Client: The target is a co-chaperone DjlA N-terminal domain-containing protein: MNTRSENSILIKLYYLTASADGRISENEKIFFKAMCEHEEISEDEVESTLPLLMSREEDEVMNECIKDLKTRSKKFQIEAVAWMATIANSDGFMAQEEWQLIYRLYNKEFSLDLSELLLIQKKHMKYCLKFKSMHAA

The starting antibody Fv is: VH: EVKLLESGGGLVQPGGSLKLSCAASGFTFSYFYMNWVRQAPGKGLEWIGEILPVANATNYTPSLKDKFIISRDNAKNTLYLQMIKVRSEDTALYYCVREVLNPQHFDSWGQGTLVTVSA VL: QAVVTQESALTTSPGETVTLTCRSSTGAVDEDHLANWVQEKPDHLFTGLIGGTTYRLPGVPARFSGSLIGDKAALTITGAQTEDEAIYFCALDYDLLWVFGGGTKLTVL

Modelled complex:
Amino acid sequence: MNTRSENSILIKLYYLTASADGRISENEKIFFKAMCEHEEISEDEVESTLPLLMSREEDEVMNECIKDLKTRSKKFQIEAVAWMATIANSDGFMAQEEWQLIYRLYNKEFSLDLSELLLIQKKHMKYCLKFKSMHAA
Amino acid sequence: EVKLLESGGGLVQPGGSLKLSCAASGFTFSYFYMNWVRQAPGKGLEWIGEILPVANATNYTPSLKDKFIISRDNAKNTLYLQMIKVRSEDTALYYCVREVLNPQHFDSWGQGTLVTVSA
Amino acid sequence: QAVVTQESALTTSPGETVTLTCRSSTGAVDEDHLANWVQEKPDHLFTGLIGGTTYRLPGVPARFSGSLIGDKAALTITGAQTEDEAIYFCALDYDLLWVFGGGTKLTVL
């Protein structure tokens, strides 16, 4: 169970990921919805946070996320970056801009274990793909 | 159209080294995981390893870790395989392979470049 | 390291249904494995067929399907055609590693 502050971080990371290459794909939206279900993030939390980010500078949001993540456990840091990587890979690949953000967080800012991150991302990808198939018309 | 073209194979003596290249075109190379896979004569396939779109992010078959170095140059759309102190069992066709993650699979293969290790 | 086992050879006829299997030495292949199937035709021409155990890659004919059958991954060709004569490799995911099977030579007579 995440705190509401932790859920806010995850929503901000989605926004940063989706904004990195200047476009949000339909698969990114579906994967975001799937991951919110997985993390038990309510629609109210999303709607109270995500629209406000549209008017903010990306660097401001990014610096805020890094500052807040520094106060969290290593476990949450790894899961937060795996959350980004899962959503970013919704089309089966990710843009170089998205990779640069993920690399900055896992390698430069937090020195996270890449193998652990990739294993979590793989589990999340399976969840998201199952979610997508169950919600296909 | 996705194209992967390996080169740099040839005859090499045991104990020697060799660097293979894979020229990629028809897609945005910097977005994708890339892999090396080999096939010894009359044998099946052996996964050597993968490299993520960023430098220094590699995974290898554990027994092959000290024999190979995978690298990439995203500006040149080129994947590399450095072979170290080759032995006769390293004689094989070496394939460049693109990986896609939704779900995770190998979707595009090159034609291979032959490495022959012979005294 | 895990060993992935496939039938060495199978023979079928045009129009028949044939199933190739992929077994893991570590136990049952289940939903947590990412079984890949690739086809090798002459001159070492490799074509991806199935990813993630069940996902048919774009452009792959609908007669190819992937599944789990018992404790194995399976590739089923429903209504085999003469051009399906090839070697079929499976690869199983073991965390961050891929292990290929020895390949199944399919003959279509």

Consultant: Every structure and outcome here is a computed prediction, unconfirmed by experiment.

Client: Give me a call on H:Ser30→Asp: keep, cut, or indifferent? I number each chain sequentially, using H: and L: for the antibody's heavy and light chains and no prefix for the target.

Consultant: Indifferent; predicted binding is flat. In CDR-H1, serine hydrogen-bonds to Gln96. Aspartate touches Gln96 without that bond, while a new backbone hydrogen bond from H:Tyr31 to Trp99 may compensate. The parent, our best design so far, stays unchanged.

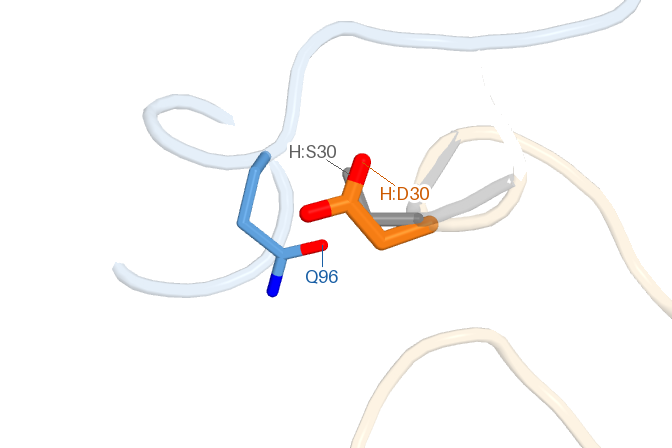
H:Ser30→Asp beside Gln96, with the old side chain gray, the new one orange and target residues blue. Throughout, dashed lines are the polar contacts of just the one model drawn; the description keeps to bonds found in a majority of the models.

Client: What is the expected affinity change for H:Phe32→Ile?

Consultant: A large decrease. This CDR-H1 ring rests against Phe93, and a shorter, branched side chain may be a poor substitute for that aromatic pairing. The mutant cannot be placed reliably, so its contacts are unknown.

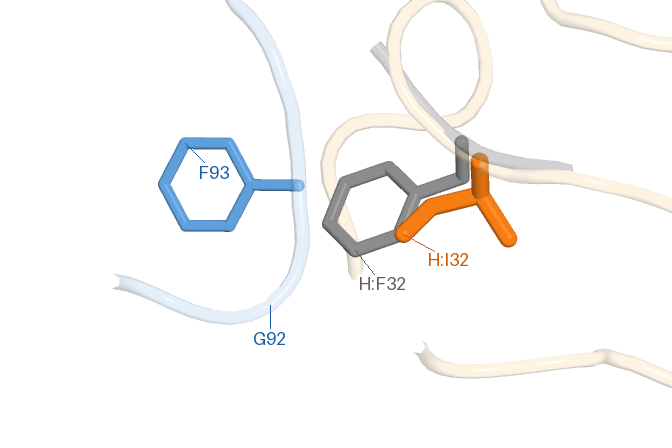
H:Phe32→Ile near Gly92 and Phe93.

Client: I need a binder at least as good as the parent. Does L:Leu96→Trp clear that bar?

Consultant: No, it is predicted to fall far short. The CDR-L3 leucine nestles against helical Ser115, Leu118 and Leu119. Tryptophan may be too bulky there, though no dependable pose confirms that.

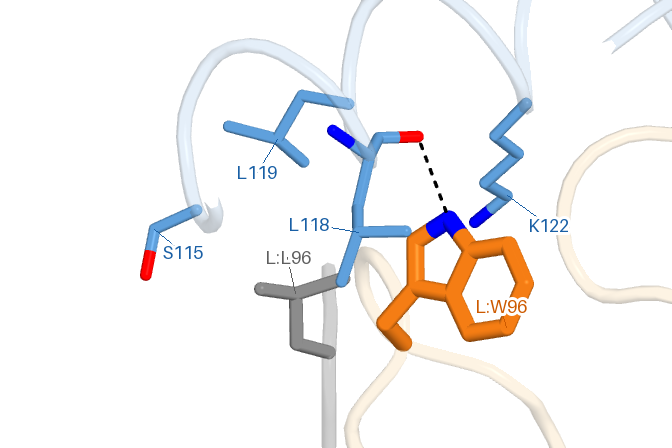
L:Leu96→Trp with Ser115, Leu118, Leu119 and Lys122.

Client: What's your call on H:Asn59→Phe?

Consultant: Keep; predicted binding improves. Asparagine in CDR-H2 only grazes Leu118, whereas phenylalanine covers Leu114 and Leu118, probably burying more nonpolar surface. Elsewhere, H:Ala55 meets Tyr103 and L:Glu31 forms a salt bridge with Lys126, while H:Ser30 and L:Leu34 lose some packing. This becomes the parent.

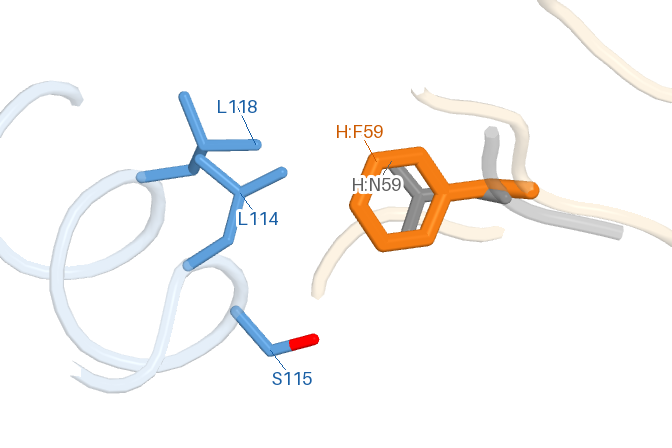
H:Asn59→Phe with Leu114, Ser115 and Leu118.

Client: How is affinity expected to change with H:Tyr31→Arg?

Consultant: It decreases in the model. This CDR-H1 tyrosine lies along Phe93, Met94, Ala95 and Gln96. Arginine retains the first three and the backbone hydrogen bond with Met94, but loses Gln96. A flat ring may cover this stretch better, and new light-chain contacts with Lys122 do not make up the difference.

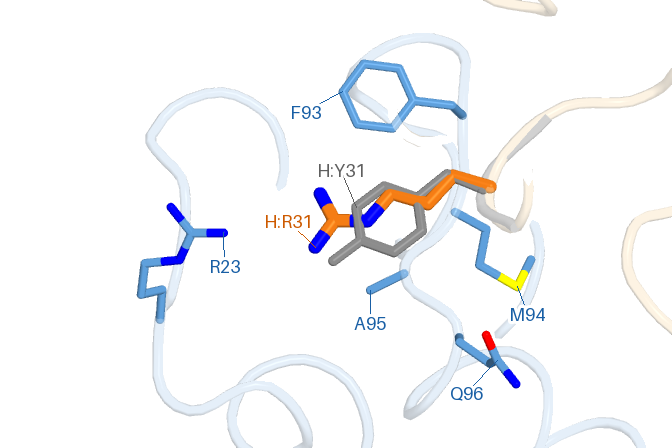
H:Tyr31→Arg with Arg23, Phe93, Met94, Ala95 and Gln96.

Client: Is L:Asp93→Ser at least as good as the parent?

Consultant: Yes, and it is predicted to surpass it. This CDR-L3 position trades a salt bridge with Lys122 for a hydrogen bond. The backbone of L:Asp95 also bonds to that lysine now, while the L:Glu31 bridge to Lys126 disappears. Perhaps a small neutral partner costs less to strip of water and lets the lysine settle against the loop. We carry serine forward.

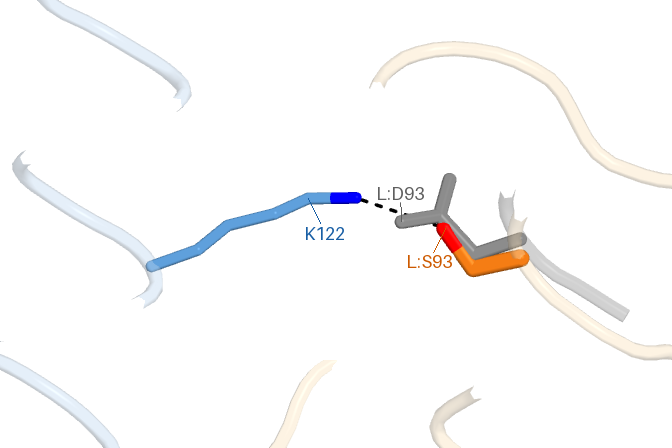
L:Asp93→Ser beside Lys122.

Client: Keep, cut, or indifferent on H:Gln104→Phe together with L:Leu34→Trp?

Consultant: Keep; modelled binding improves. Both old residues merely brush Lys122. Now the CDR-H3 phenylalanine lies against Lys122 and Met125, and the CDR-L1 tryptophan against Met125, Lys126 and Leu129. Rings plausibly suit this helix face, since lysine stems add to its nonpolar surface. The pair joins the parent, with neither mutation credited alone.

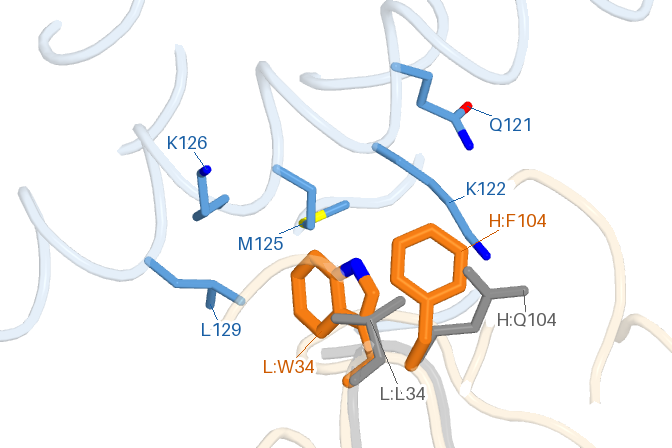
L:Leu34→Trp and H:Gln104→Phe with Gln121, Lys122, Met125, Lys126 and Leu129.

Client: What affinity change should I expect from H:Phe32→Met?

Consultant: A predicted decrease. Methionine still reaches Phe93, so the contacts alone don't explain it. A flexible chain may fit that ring less well than another ring does.

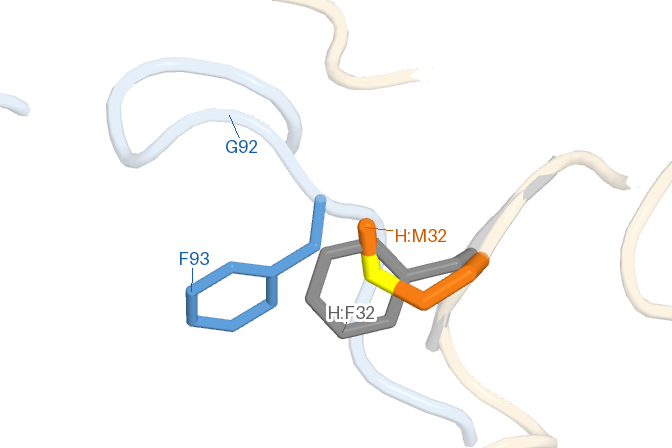
H:Phe32→Met near Gly92 and Phe93.

Client: Does H:Phe104→Asn clear the parent's bar?

Consultant: No, its predicted binding falls far short. Phenylalanine covers Lys122 and Met125, but asparagine makes no lasting contact. H:Tyr31 also loses its backbone bond with Met94, and H:Asn102 its packing against Ser90 and Asp91. The ring may therefore help seat the wider interface.

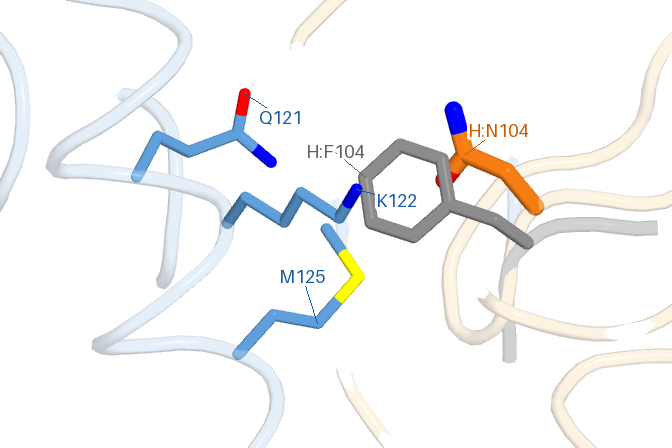
H:Phe104→Asn with Gln121, Lys122 and Met125.

Client: Give me a call on H:Leu101→Asp plus L:Asp32→Tyr.

Consultant: Cut; predicted binding worsens sharply. In the parent, the CDR-H3 leucine touches Asn89 and Gly92 and shares a backbone hydrogen bond with Gly92, while the CDR-L1 aspartate forms a salt bridge with Lys126. This design has no trustworthy pose. Burying a new charge or losing the bridge could each hurt, and we can't separate them.

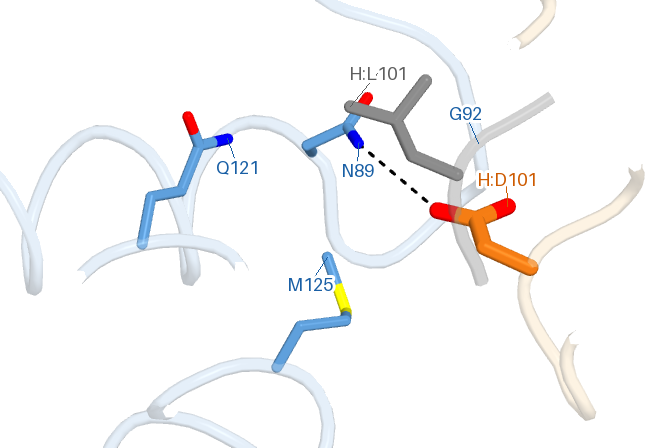
H:Leu101→Asp with Asn89, Gly92, Gln121 and Met125.

Client: What is the expected effect of H:Pro53→Leu on affinity?

Consultant: A decrease. The CDR-H2 proline scarcely meets Trp99, and leucine reaches both Met94 and Trp99. However, H:Leu52 loses Trp99 and H:Ser30 loses its bond to Gln96. Proline may matter by shaping the loop for its neighbors.

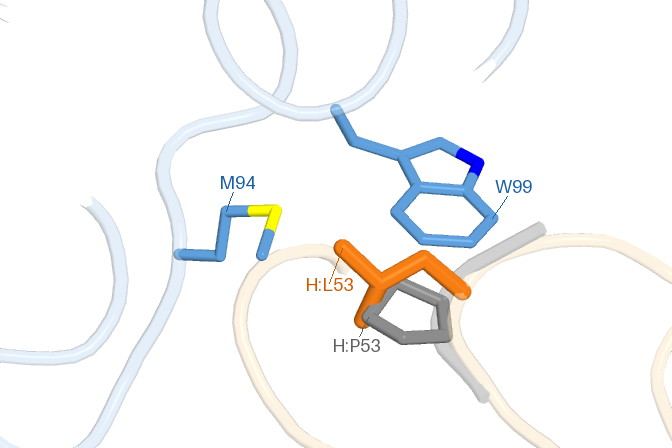
H:Pro53→Leu beside Met94 and Trp99.

Client: Does H:Phe32→Leu at least match the parent?

Consultant: No, the prediction puts it far below. Leucine still touches Phe93, but H:Ser30 loses its Gln96 bond and H:Asn102 its Asp91 contact. Taken with isoleucine and methionine, this suggests hydrophobicity alone is not enough here.

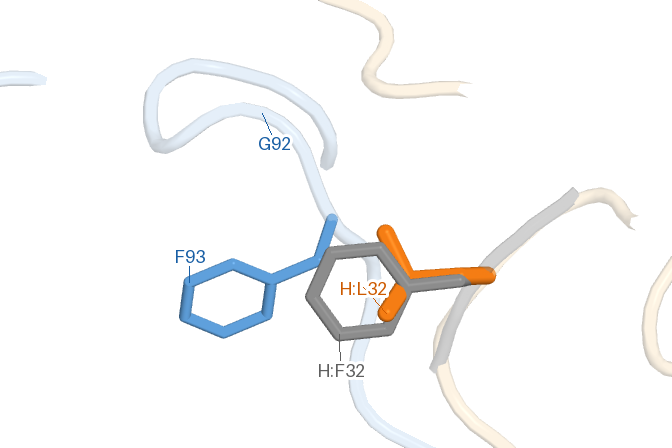
H:Phe32→Leu near Gly92 and Phe93.

Client: Keep, cut, or indifferent on H:Leu101→Ser?

Consultant: Cut; computed binding worsens. Serine preserves the backbone bond with Gly92 and adds hydrogen bonds to Asn89 and the Gly92 backbone. Yet it loses leucine's packing against Gly92, and H:Asn102 slips off Asp91 and Gly92. The added bonds, which compete with water, apparently cannot replace nonpolar bulk.

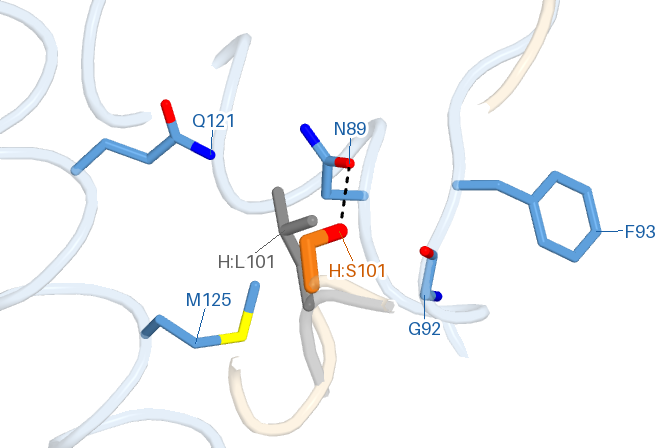
H:Leu101→Ser with Asn89, Gly92, Phe93, Gln121 and Met125.

Client: What happens to expected affinity with L:Leu96→Tyr?

Consultant: It drops steeply. Tyrosine keeps Ser115 but gives up Leu118 and Leu119. As with tryptophan, a large ring seems ill suited to the space leucine fills.

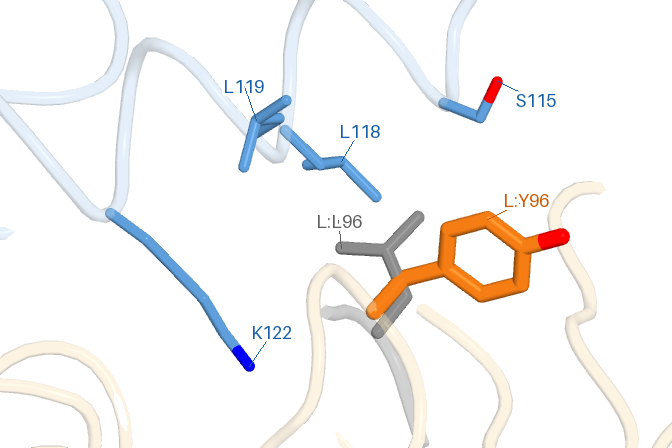
L:Leu96→Tyr with Ser115, Leu118, Leu119 and Lys122.

Client: I need to equal the parent or better. Does H:Pro103→Lys manage that?

Consultant: No, it falls far short in the model. This CDR-H3 proline only skims Leu129. Lysine instead lies against Lys122, and neighboring H:Asn102 loses its hydrogen bond and packing with Ser90. Repulsion between like charges, a less constrained loop, or both could be responsible.

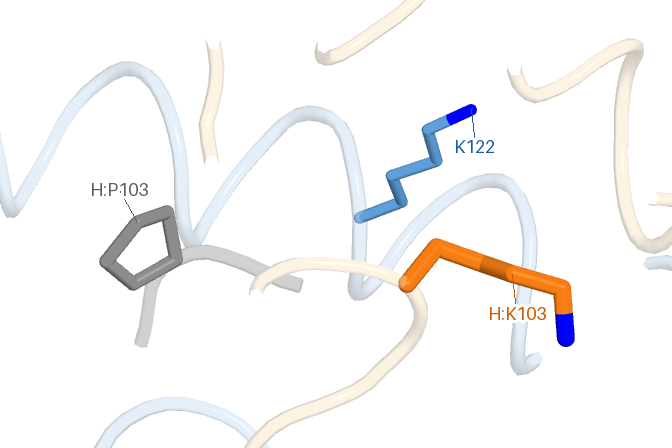
H:Pro103→Lys beside Lys122, with the old binder overlaid on the new pose.

Client: Your call on H:Phe32→Tyr with L:Asp95→Glu?

Consultant: Indifferent; predicted binding is about level. Tyrosine retains Phe93, and the CDR-L3 glutamate retains Leu119 and the backbone bond to Lys122. That fits a need for a ring at H:32, although the mutations could offset each other. The parent stays.

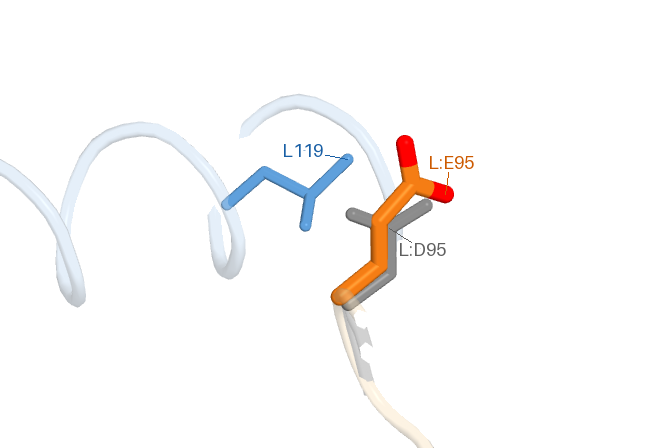
L:Asp95→Glu beside Leu119.

Client: What is the expected affinity change for L:Trp34→Phe?

Consultant: A decrease. Tryptophan spans Met125, Lys126 and Leu129, whereas phenylalanine meets Lys122 and Lys126. The smaller ring probably lacks the reach to cover the methionine and leucine, even though H:Asn102 and H:Pro103 pick up Leu129.

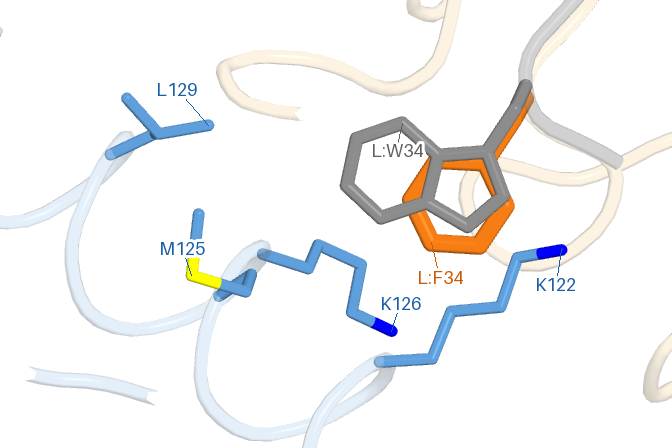
L:Trp34→Phe with Lys122, Met125, Lys126 and Leu129.

Client: Which design is best overall?

Consultant: The one carrying H:Asn59→Phe, H:Gln104→Phe, L:Leu34→Trp and L:Asp93→Ser. It is predicted to bind far better than the start, with a confidently modelled interface.

Its sequence is: VH: EVKLLESGGGLVQPGGSLKLSCAASGFTFSYFYMNWVRQAPGKGLEWIGEILPVANATFYTPSLKDKFIISRDNAKNTLYLQMIKVRSEDTALYYCVREVLNPFHFDSWGQGTLVTVSA VL: QAVVTQESALTTSPGETVTLTCRSSTGAVDEDHWANWVQEKPDHLFTGLIGGTTYRLPGVPARFSGSLIGDKAALTITGAQTEDEAIYFCALSYDLLWVFGGGTKLTVL

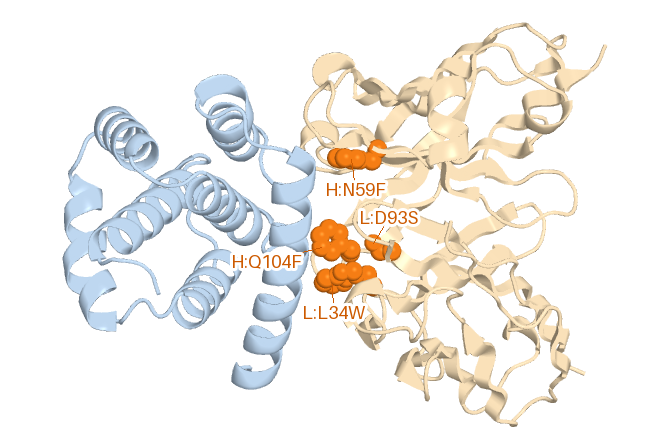
The final complex, with the target pale blue, the binder pale orange and the mutated side chains as orange spheres.

Client: So what does this target want from a binder?

Consultant: The predictions favor nonpolar coverage of its helices: H:Phe59 on Leu114 and Leu118, H:Phe104 on Lys122 and Met125, the broad L:Trp34 reaching Leu129, and the aliphatic L:Leu96 on Leu118 and Leu119. H:Leu52 and H:Val54 cover Trp99, though no mutation tests them. The lysines take polar partners, with neutral L:Ser93 preferred over aspartate at Lys122, and L:Asp32 pairing with Lys126.

Along the target's loop, they favor aromatic rings at H:31 and H:32 around Phe93, and leucine at H:101 beside Gly92, with H:Asn102 bonding to the Ser90 backbone.

They disfavor large rings at L:96, nonaromatic residues at H:32, small polar residues at H:101 or H:104, and the tested replacements of H:Pro53 and H:Pro103, which hardly touch the target but may position the residues that do.